The starting design is an antibody Fv that sits across the strands and adjoining loops of a lipocalin-like domain-containing protein from Mesorhizobium. All structures and binding outcomes described here are computed, and none has been measured.

Target: MPPGEDVPAKYVAFSGIWGGQLDGMYDGKLAVLTITRGGNVTATYAWGDVADNKPGVADGEGKIFGNTLKLRRLPNGADVSAVIQADGTLAVTYGLADRTYTGTFTKQ

Starting design: VH: QVQLVQSGAEVKKPGASVKVSCKASGYTFERHIIHWVRQAPGQGLEWMGYIFSLLDVAKYNEKFKGKATMTSDTSASTAYMELSSLRSDDTAVYYCARLHSSIVKEDYWGQGTTVTVSS VL: DIVMTQSPSTLSASVGDRVTITCKASQSINKYLAWYQQKPGKAPKLLISDATKLQSGVPSRFSGSGSGTEFTLTISSLQPDDFATYFCQQKYDDARTFGQGTKLEIK

Predicted complex (target, then binder):
Amino acid sequence: MPPGEDVPAKYVAFSGIWGGQLDGMYDGKLAVLTITRGGNVTATYAWGDVADNKPGVADGEGKIFGNTLKLRRLPNGADVSAVIQADGTLAVTYGLADRTYTGTFTKQ
Amino acid sequence: QVQLVQSGAEVKKPGASVKVSCKASGYTFERHIIHWVRQAPGQGLEWMGYIFSLLDVAKYNEKFKGKATMTSDTSASTAYMELSSLRSDDTAVYYCARLHSSIVKEDYWGQGTTVTVSS
Amino acid sequence: DIVMTQSPSTLSASVGDRVTITCKASQSINKYLAWYQQKPGKAPKLLISDATKLQSGVPSRFSGSGSGTEFTLTISSLQPDDFATYFCQQKYDDARTFGQGTKLEIK
């Protein structure tokens, strides 16, 4: 997913499709669709079974702040954030209700 | 200008199959979910499922599992829905749509494809 | 699955009337409800998103209200162009379940 023109390299690092497992068991995919030069993001998150939740997808707007991409709370109530790591992976946090799930996602 | 253009009307006999196409233009096809909705004559709208080609994800309304198969061809910017083992009660108008969401601020609907199943 | 129930099924009214259509969800869907208008032979047209947000080009006589499980579409002064079938749709999860529809007919 190409970011827009004049997007800083530090933001471009978030672009693309990312996949991994939350808590080593729950499949997730994050597609970062657009990134502006101001760090505004549109993205889609797809999940498999997460505790009591059925598989699904949700889209969202977000913002990159430092090394962290934070999405606005998704319609299903989930909070998703991702921290870009030195090795090029994303440390993803998925919060739903009072539960938090974490995992390392790699670019697909 | 976002557009979804569907294939033309089909008349089929019971037991046959049909494949409806939905060609997208005016946006990057794979970045957005395409929903399928049917409407039997004189009836309401019924959500059938969606396909999201970027993440290779499809989800089906349970009622249509085994009946409908949703696929896509990203190089052709086209979504497909195939209906198998057609029965007379599969007679309906079938729509594809890019529905309003947090990142899609407007709906875009195909014109509908009428599938008629008659003996 | 989230079930959407509309009432009434059919509504007869005259030009100038104020009309109200109700949609109930089987569970809380917060504000994530849309209202659609459909005329015969045409695709549905989105009128209101997120329970209350009027879409561009939709006349201001249309309004939506509600949250949680109960939602209302109101047409403040019915015009001839408003005779159509109306559907609610939940967008709380990724399934886009519709209500059964309300046919608004001229009296």

Numbering is sequential along each chain, not by an antibody scheme. In CDR-H3, heavy S101 and S102 hydrogen-bond to target D59, heavy I103 lies over target T42, D59 and G60, and heavy K105 forms a salt bridge with target E61. Heavy I33, heavy Y50 and light D94 gather around target V57. In CDR-H2, heavy F52 meets target T44, while heavy L54 and L55 cover target M1, I17, K29 and A31. Heavy R31 reaches target M1 and L33, and light Y32 rests against target P75.

## Step 1: heavy 50

Once Y is swapped to F at heavy position 50, the binder is predicted to grip more loosely than the running best, here the starting design. The tyrosine lies against target V57, but the variant cannot be placed reliably. Since phenylalanine lacks only the hydroxyl, that group probably matters.

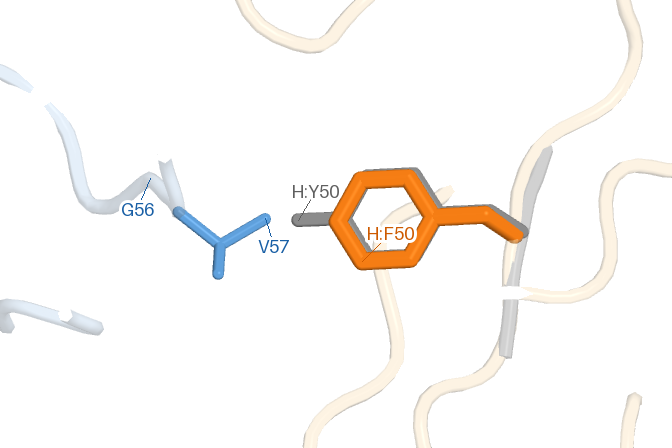
Y (gray) to F (orange) at heavy position 50, with target G56 and V57 in blue. Throughout, dashed lines are the polar contacts of just the one model drawn; the description keeps to bonds found in a majority of the models.

## Step 2: heavy 55, light 92

With L to F at heavy position 55 and Y to A at light position 92, predicted recognition is poorer. The leucine contacts target K29 and A31, while the tyrosine only grazes target P75 and N76. No dependable structure emerges, and neither swap can be blamed alone.

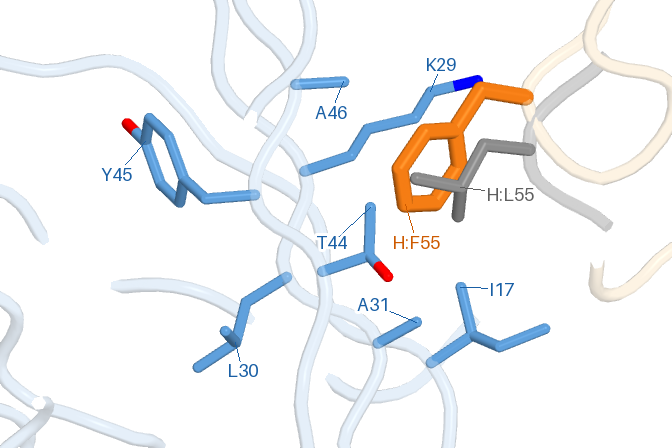
L to F at heavy position 55, near target I17, K29 and A31.

## Step 3: heavy 103

Following I to S at heavy position 103, the complex is predicted to be less stable. Isoleucine covers target T42, D59 and G60. Serine's placement is uncertain, but a small polar group would plausibly leave this strand surface exposed.

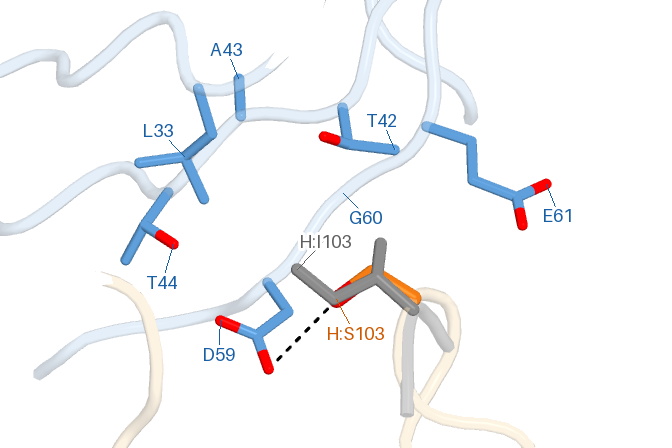
I to S at heavy position 103, beside target T42, D59 and G60.

## Step 4: heavy 50 and 103

Once Y to L at heavy position 50 and I to D at heavy position 103 are made, a looser grip is expected. The new contacts are unresolved. Removing the ring from target V57 could hurt, as could bringing a carboxylate near acidic target D59 and E61.

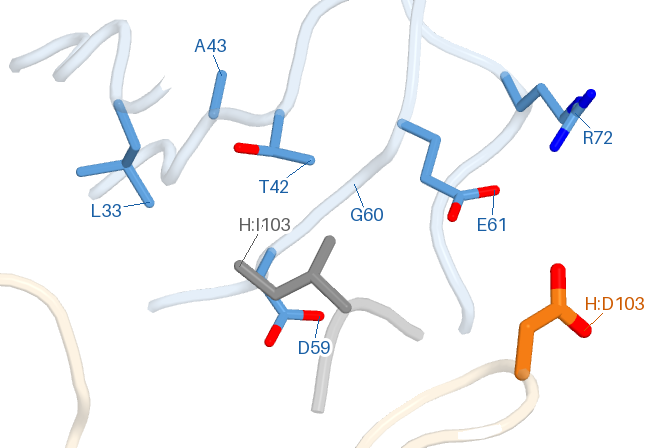
I to D at heavy position 103, laid onto the earlier design's pose, near target D59 and E61.

## Step 5: heavy 103

In the variant with I to Y at heavy position 103, computed recognition is poorer. No trustworthy arrangement replaces the isoleucine's contacts. The long phenol ring may be too bulky for the space over target G60.

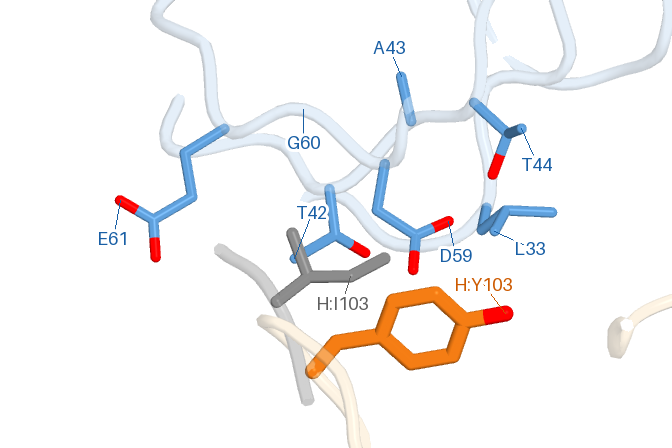
I to Y at heavy position 103, with target T42, D59 and G60.

## Step 6: heavy 54 and 55

Following L to I at heavy position 54 and L to W at heavy position 55, the modelled complex is less stable. The leucines cover target M1, I17, K29 and A31. Altered branching or a large indole might spoil that fit, but the variant's geometry is too uncertain to tell.

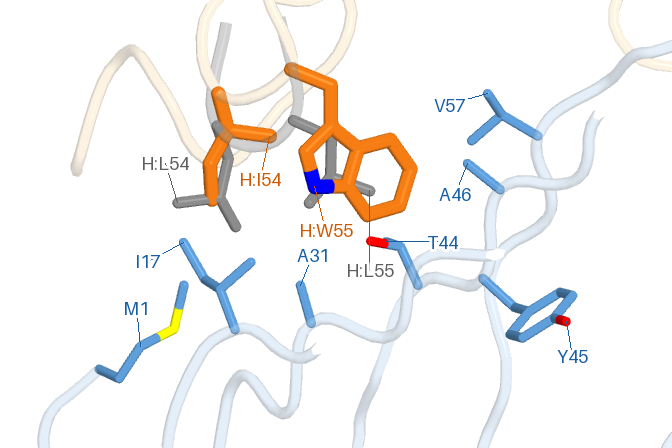
L to I at heavy position 54 and L to W at 55, near target M1, I17 and A31.

## Step 7: heavy 55, light 32

Once L to M at heavy position 55 and Y to F at light position 32 are introduced, the predicted hold weakens. The leucine meets target K29 and A31, and the tyrosine target P75. Both swaps are conservative, and without a credible structure the loss goes unexplained.

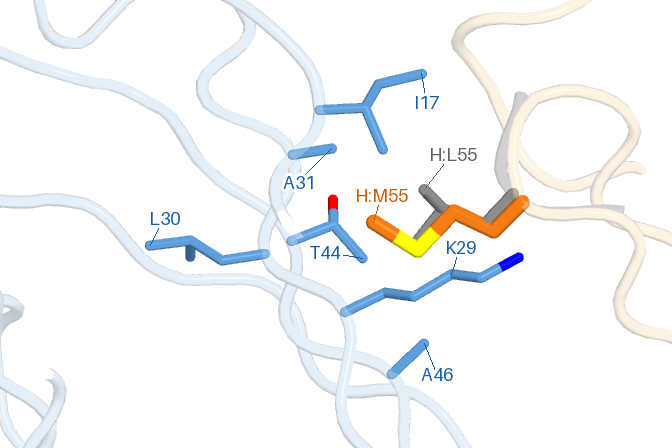
L to M at heavy position 55, beside target I17, K29 and A31.

## Step 8: heavy 103

With I to F at heavy position 103, recognition is expected to be poorer. The ring has no well-defined placement on the patch that isoleucine covers. Phenylalanine is also nonpolar, so hydrophobicity alone seems insufficient here.

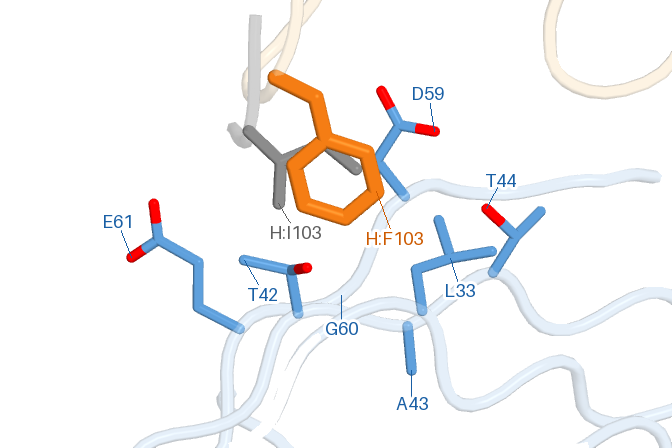
I to F at heavy position 103, near target T42, D59 and G60.

## Step 9: heavy 101

Following S to R at heavy position 101, the computed stability of the complex falls. Serine hydrogen-bonds to target D59. Arginine could in principle pair with that carboxylate, but no reliable binding mode appears, perhaps because it is too long for so close an approach.

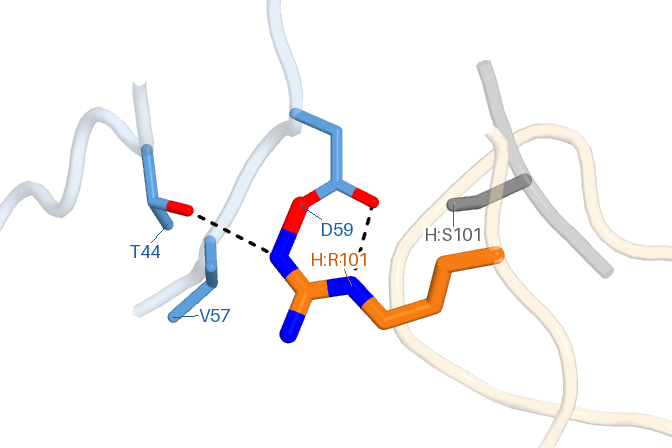
S to R at heavy position 101, with target T44, V57 and D59.

## Step 10: heavy 103

Once I is swapped to H at heavy position 103, the binder is predicted to hold on less tightly. Histidine's contacts cannot be assigned. Its flat, polar ring probably matches the surface around target G60 less well than a compact aliphatic group does.

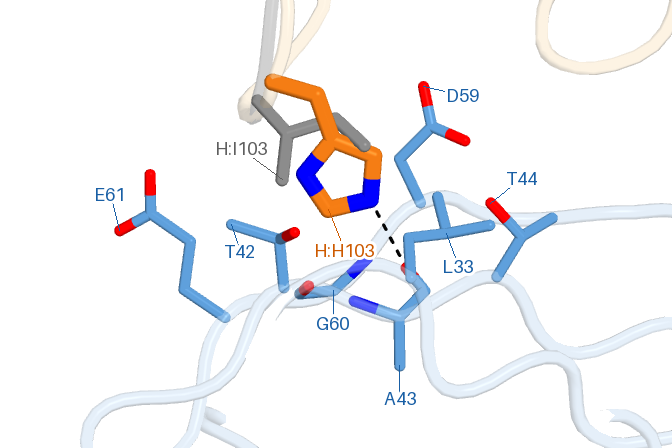
I to H at heavy position 103, beside target T42, D59 and G60.

## Step 11: light 92

In the variant with Y to R at light position 92, predicted recognition is far better. Where tyrosine skims the target loop at P75 and N76, arginine lies against N76 and hydrogen-bonds to its backbone. A long, flexible donor plausibly suits an exposed loop. Elsewhere, heavy L55 gains contact with target I17 but loses its backbone bond to target K29, and heavy S102 loses a hydrogen bond to target D59. This variant becomes the running best.

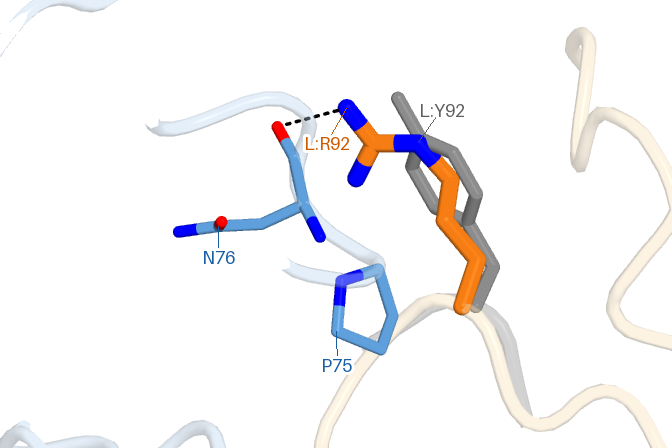
Y to R at light position 92, with target P75 and N76.

## Step 12: heavy 52

Following F to Y at heavy position 52, the complex is predicted to be more stable. The ring stays against target T44, now hydrogen-bonds to it and also reaches target V57. Threonine offers both a methyl and a hydroxyl, and tyrosine appears to make use of this mixed character. The swap is carried forward.

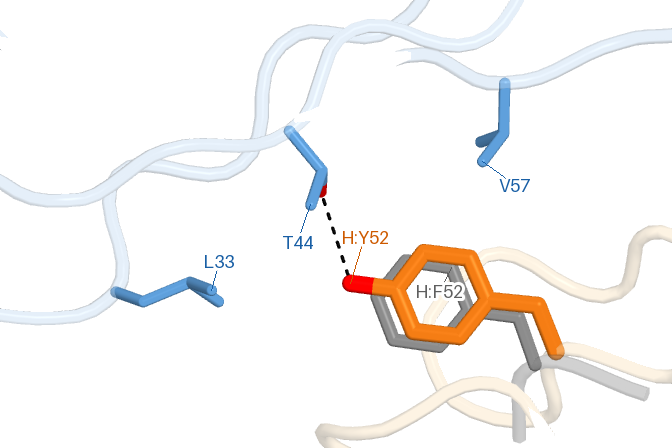
F to Y at heavy position 52, near target L33, T44 and V57.

## Step 13: light 92

Once R is swapped to F at light position 92, the expected grip is looser than that of the running best. By now the arginine only brushes target P75 and N76, as does phenylalanine, so local contacts do not explain the result. Among several shifts elsewhere, heavy L55 leaves target I17 and heavy S102 loses packing against target D59, which may contribute. Arginine stays.

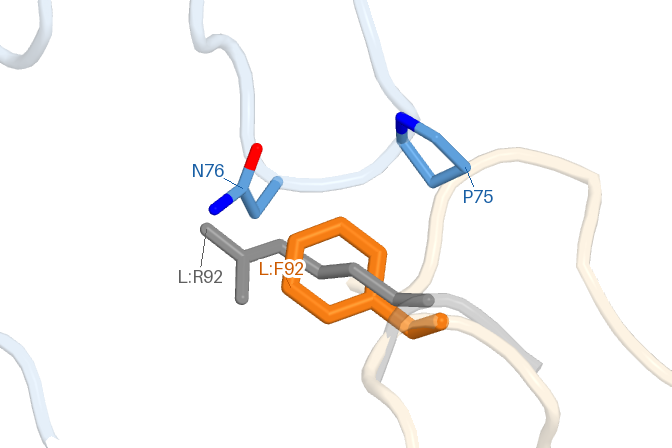
R to F at light position 92, beside target P75 and N76.

## Step 14: heavy 52, light 29

With Y to H at heavy position 52 and I to V at light position 29, modelled recognition is poorer. Histidine scarcely reaches target T44, giving up tyrosine's hydrogen bond there and its contact with target V57, and heavy S102 loosens on target D59. Light 29 makes no lasting target contact in either form, so the shorter ring is the likelier cause, although it is not tested alone.

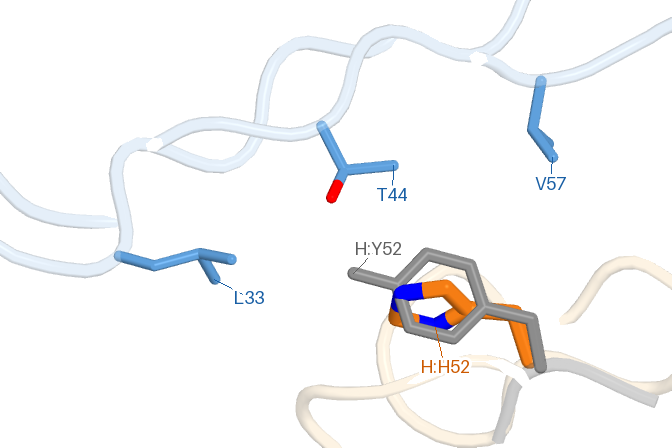
Y to H at heavy position 52, with target L33, T44 and V57.

## Step 15: heavy 31 and 58

Following R to Y at heavy position 31 and A to I at heavy position 58, the computed complex is more stable. Arginine touches target M1 and bonds to the backbone of target L33, whereas tyrosine lies against both and bonds to the M1 backbone. A ring may suit these nonpolar neighbours. Heavy 58 loses its faint contact with target P55, but could act indirectly, so credit cannot be divided. Both swaps enter the running best.

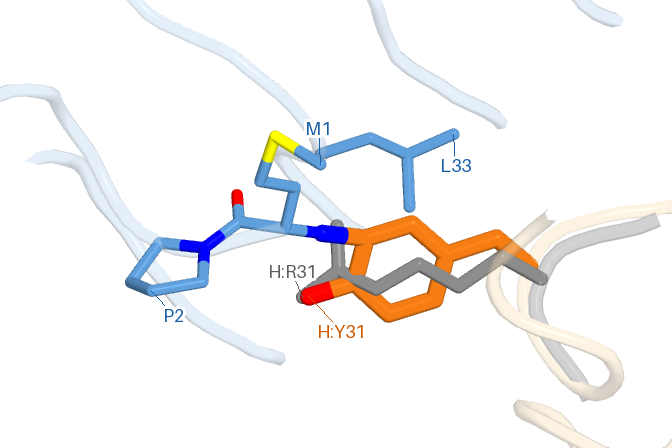
R to Y at heavy position 31, near target M1, P2 and L33.

## Step 16: heavy 31, light 32

Once Y to I at heavy position 31 and Y to M at light position 32 are made, the predicted grip loosens. Isoleucine still touches target M1 but loses the backbone bond and the contact with target L33. Methionine keeps the contact with target P75. The losses at heavy 31 may be responsible, though either swap could contribute.

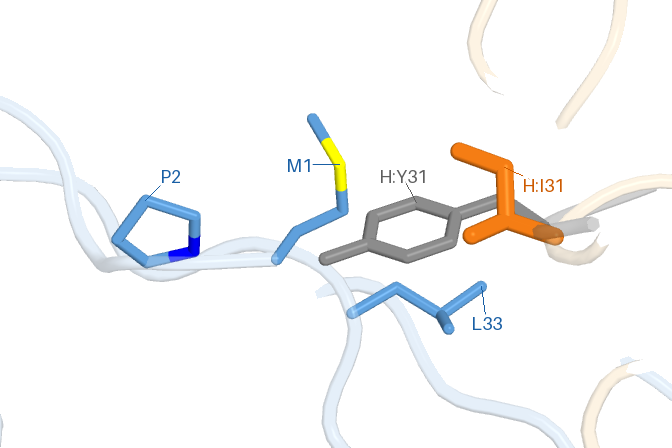
Y to I at heavy position 31, beside target M1, P2 and L33.

## Step 17: heavy 57

In the variant with V to Y at heavy position 57, predicted recognition is about the same. Valine hardly meets target A46 and G56, whereas tyrosine settles against target G56 and V57. Light D94 gains packing against target V57, but heavy I33 loses its contact there and heavy Y50 its hydrogen bond, while heavy L55 leaves target A31. Gains and losses seem to cancel, and the swap is not kept.

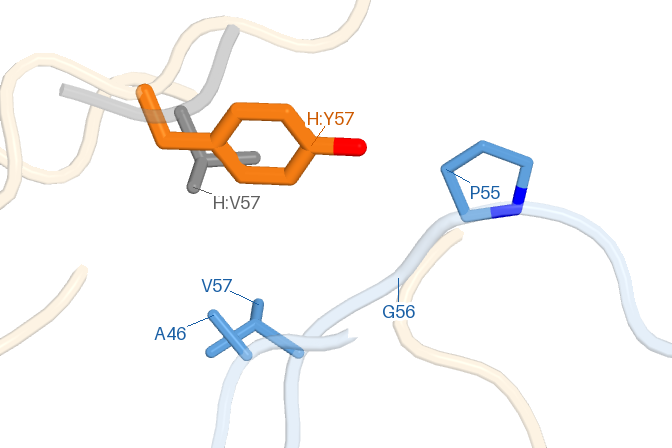
V to Y at heavy position 57, with target A46, G56 and V57.

## The resulting design

The best design overall comes from step 15 and is predicted to bind far better than the start, with a confidently modelled interface. It carries heavy Y31, Y52 and I58, and light R92.

Final design: VH: QVQLVQSGAEVKKPGASVKVSCKASGYTFEYHIIHWVRQAPGQGLEWMGYIYSLLDVIKYNEKFKGKATMTSDTSASTAYMELSSLRSDDTAVYYCARLHSSIVKEDYWGQGTTVTVSS VL: DIVMTQSPSTLSASVGDRVTITCKASQSINKYLAWYQQKPGKAPKLLISDATKLQSGVPSRFSGSGSGTEFTLTISSLQPDDFATYFCQQKRDDARTFGQGTKLEIK

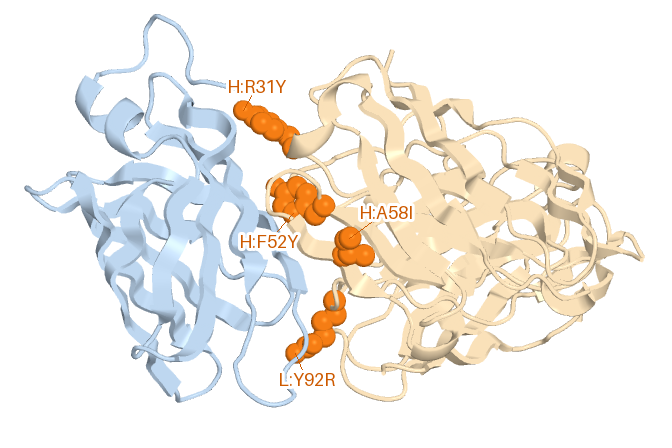
The final complex, with the target pale blue, the binder pale orange and side chains that differ from the start as orange spheres.

The predictions favor a binder whose heavy chain follows the target strand from V57 to E61. That means small hydrogen-bonding residues at heavy 101 and 102 for target D59, a compact, branched isoleucine at heavy 103, and a positive heavy K105 opposite target E61. Heavy I33, heavy Y50 and light D94 hold target V57, and leucines at heavy 54 and 55 cover the patch around target I17 and A31. Tyrosines at heavy 31, 50 and 52 combine packing with a hydrogen bond, although the evidence at 31 comes from paired swaps. At light 92, arginine is favored over tyrosine or phenylalanine, even though its direct contact does not persist.

The same predictions argue against serine or rings at heavy 103, arginine at heavy 101, and removing the hydroxyl at heavy 50 or 52. Aspartate at heavy 103 and replacements for the CDR-H2 leucines also look unfavorable, though they appear only alongside other swaps.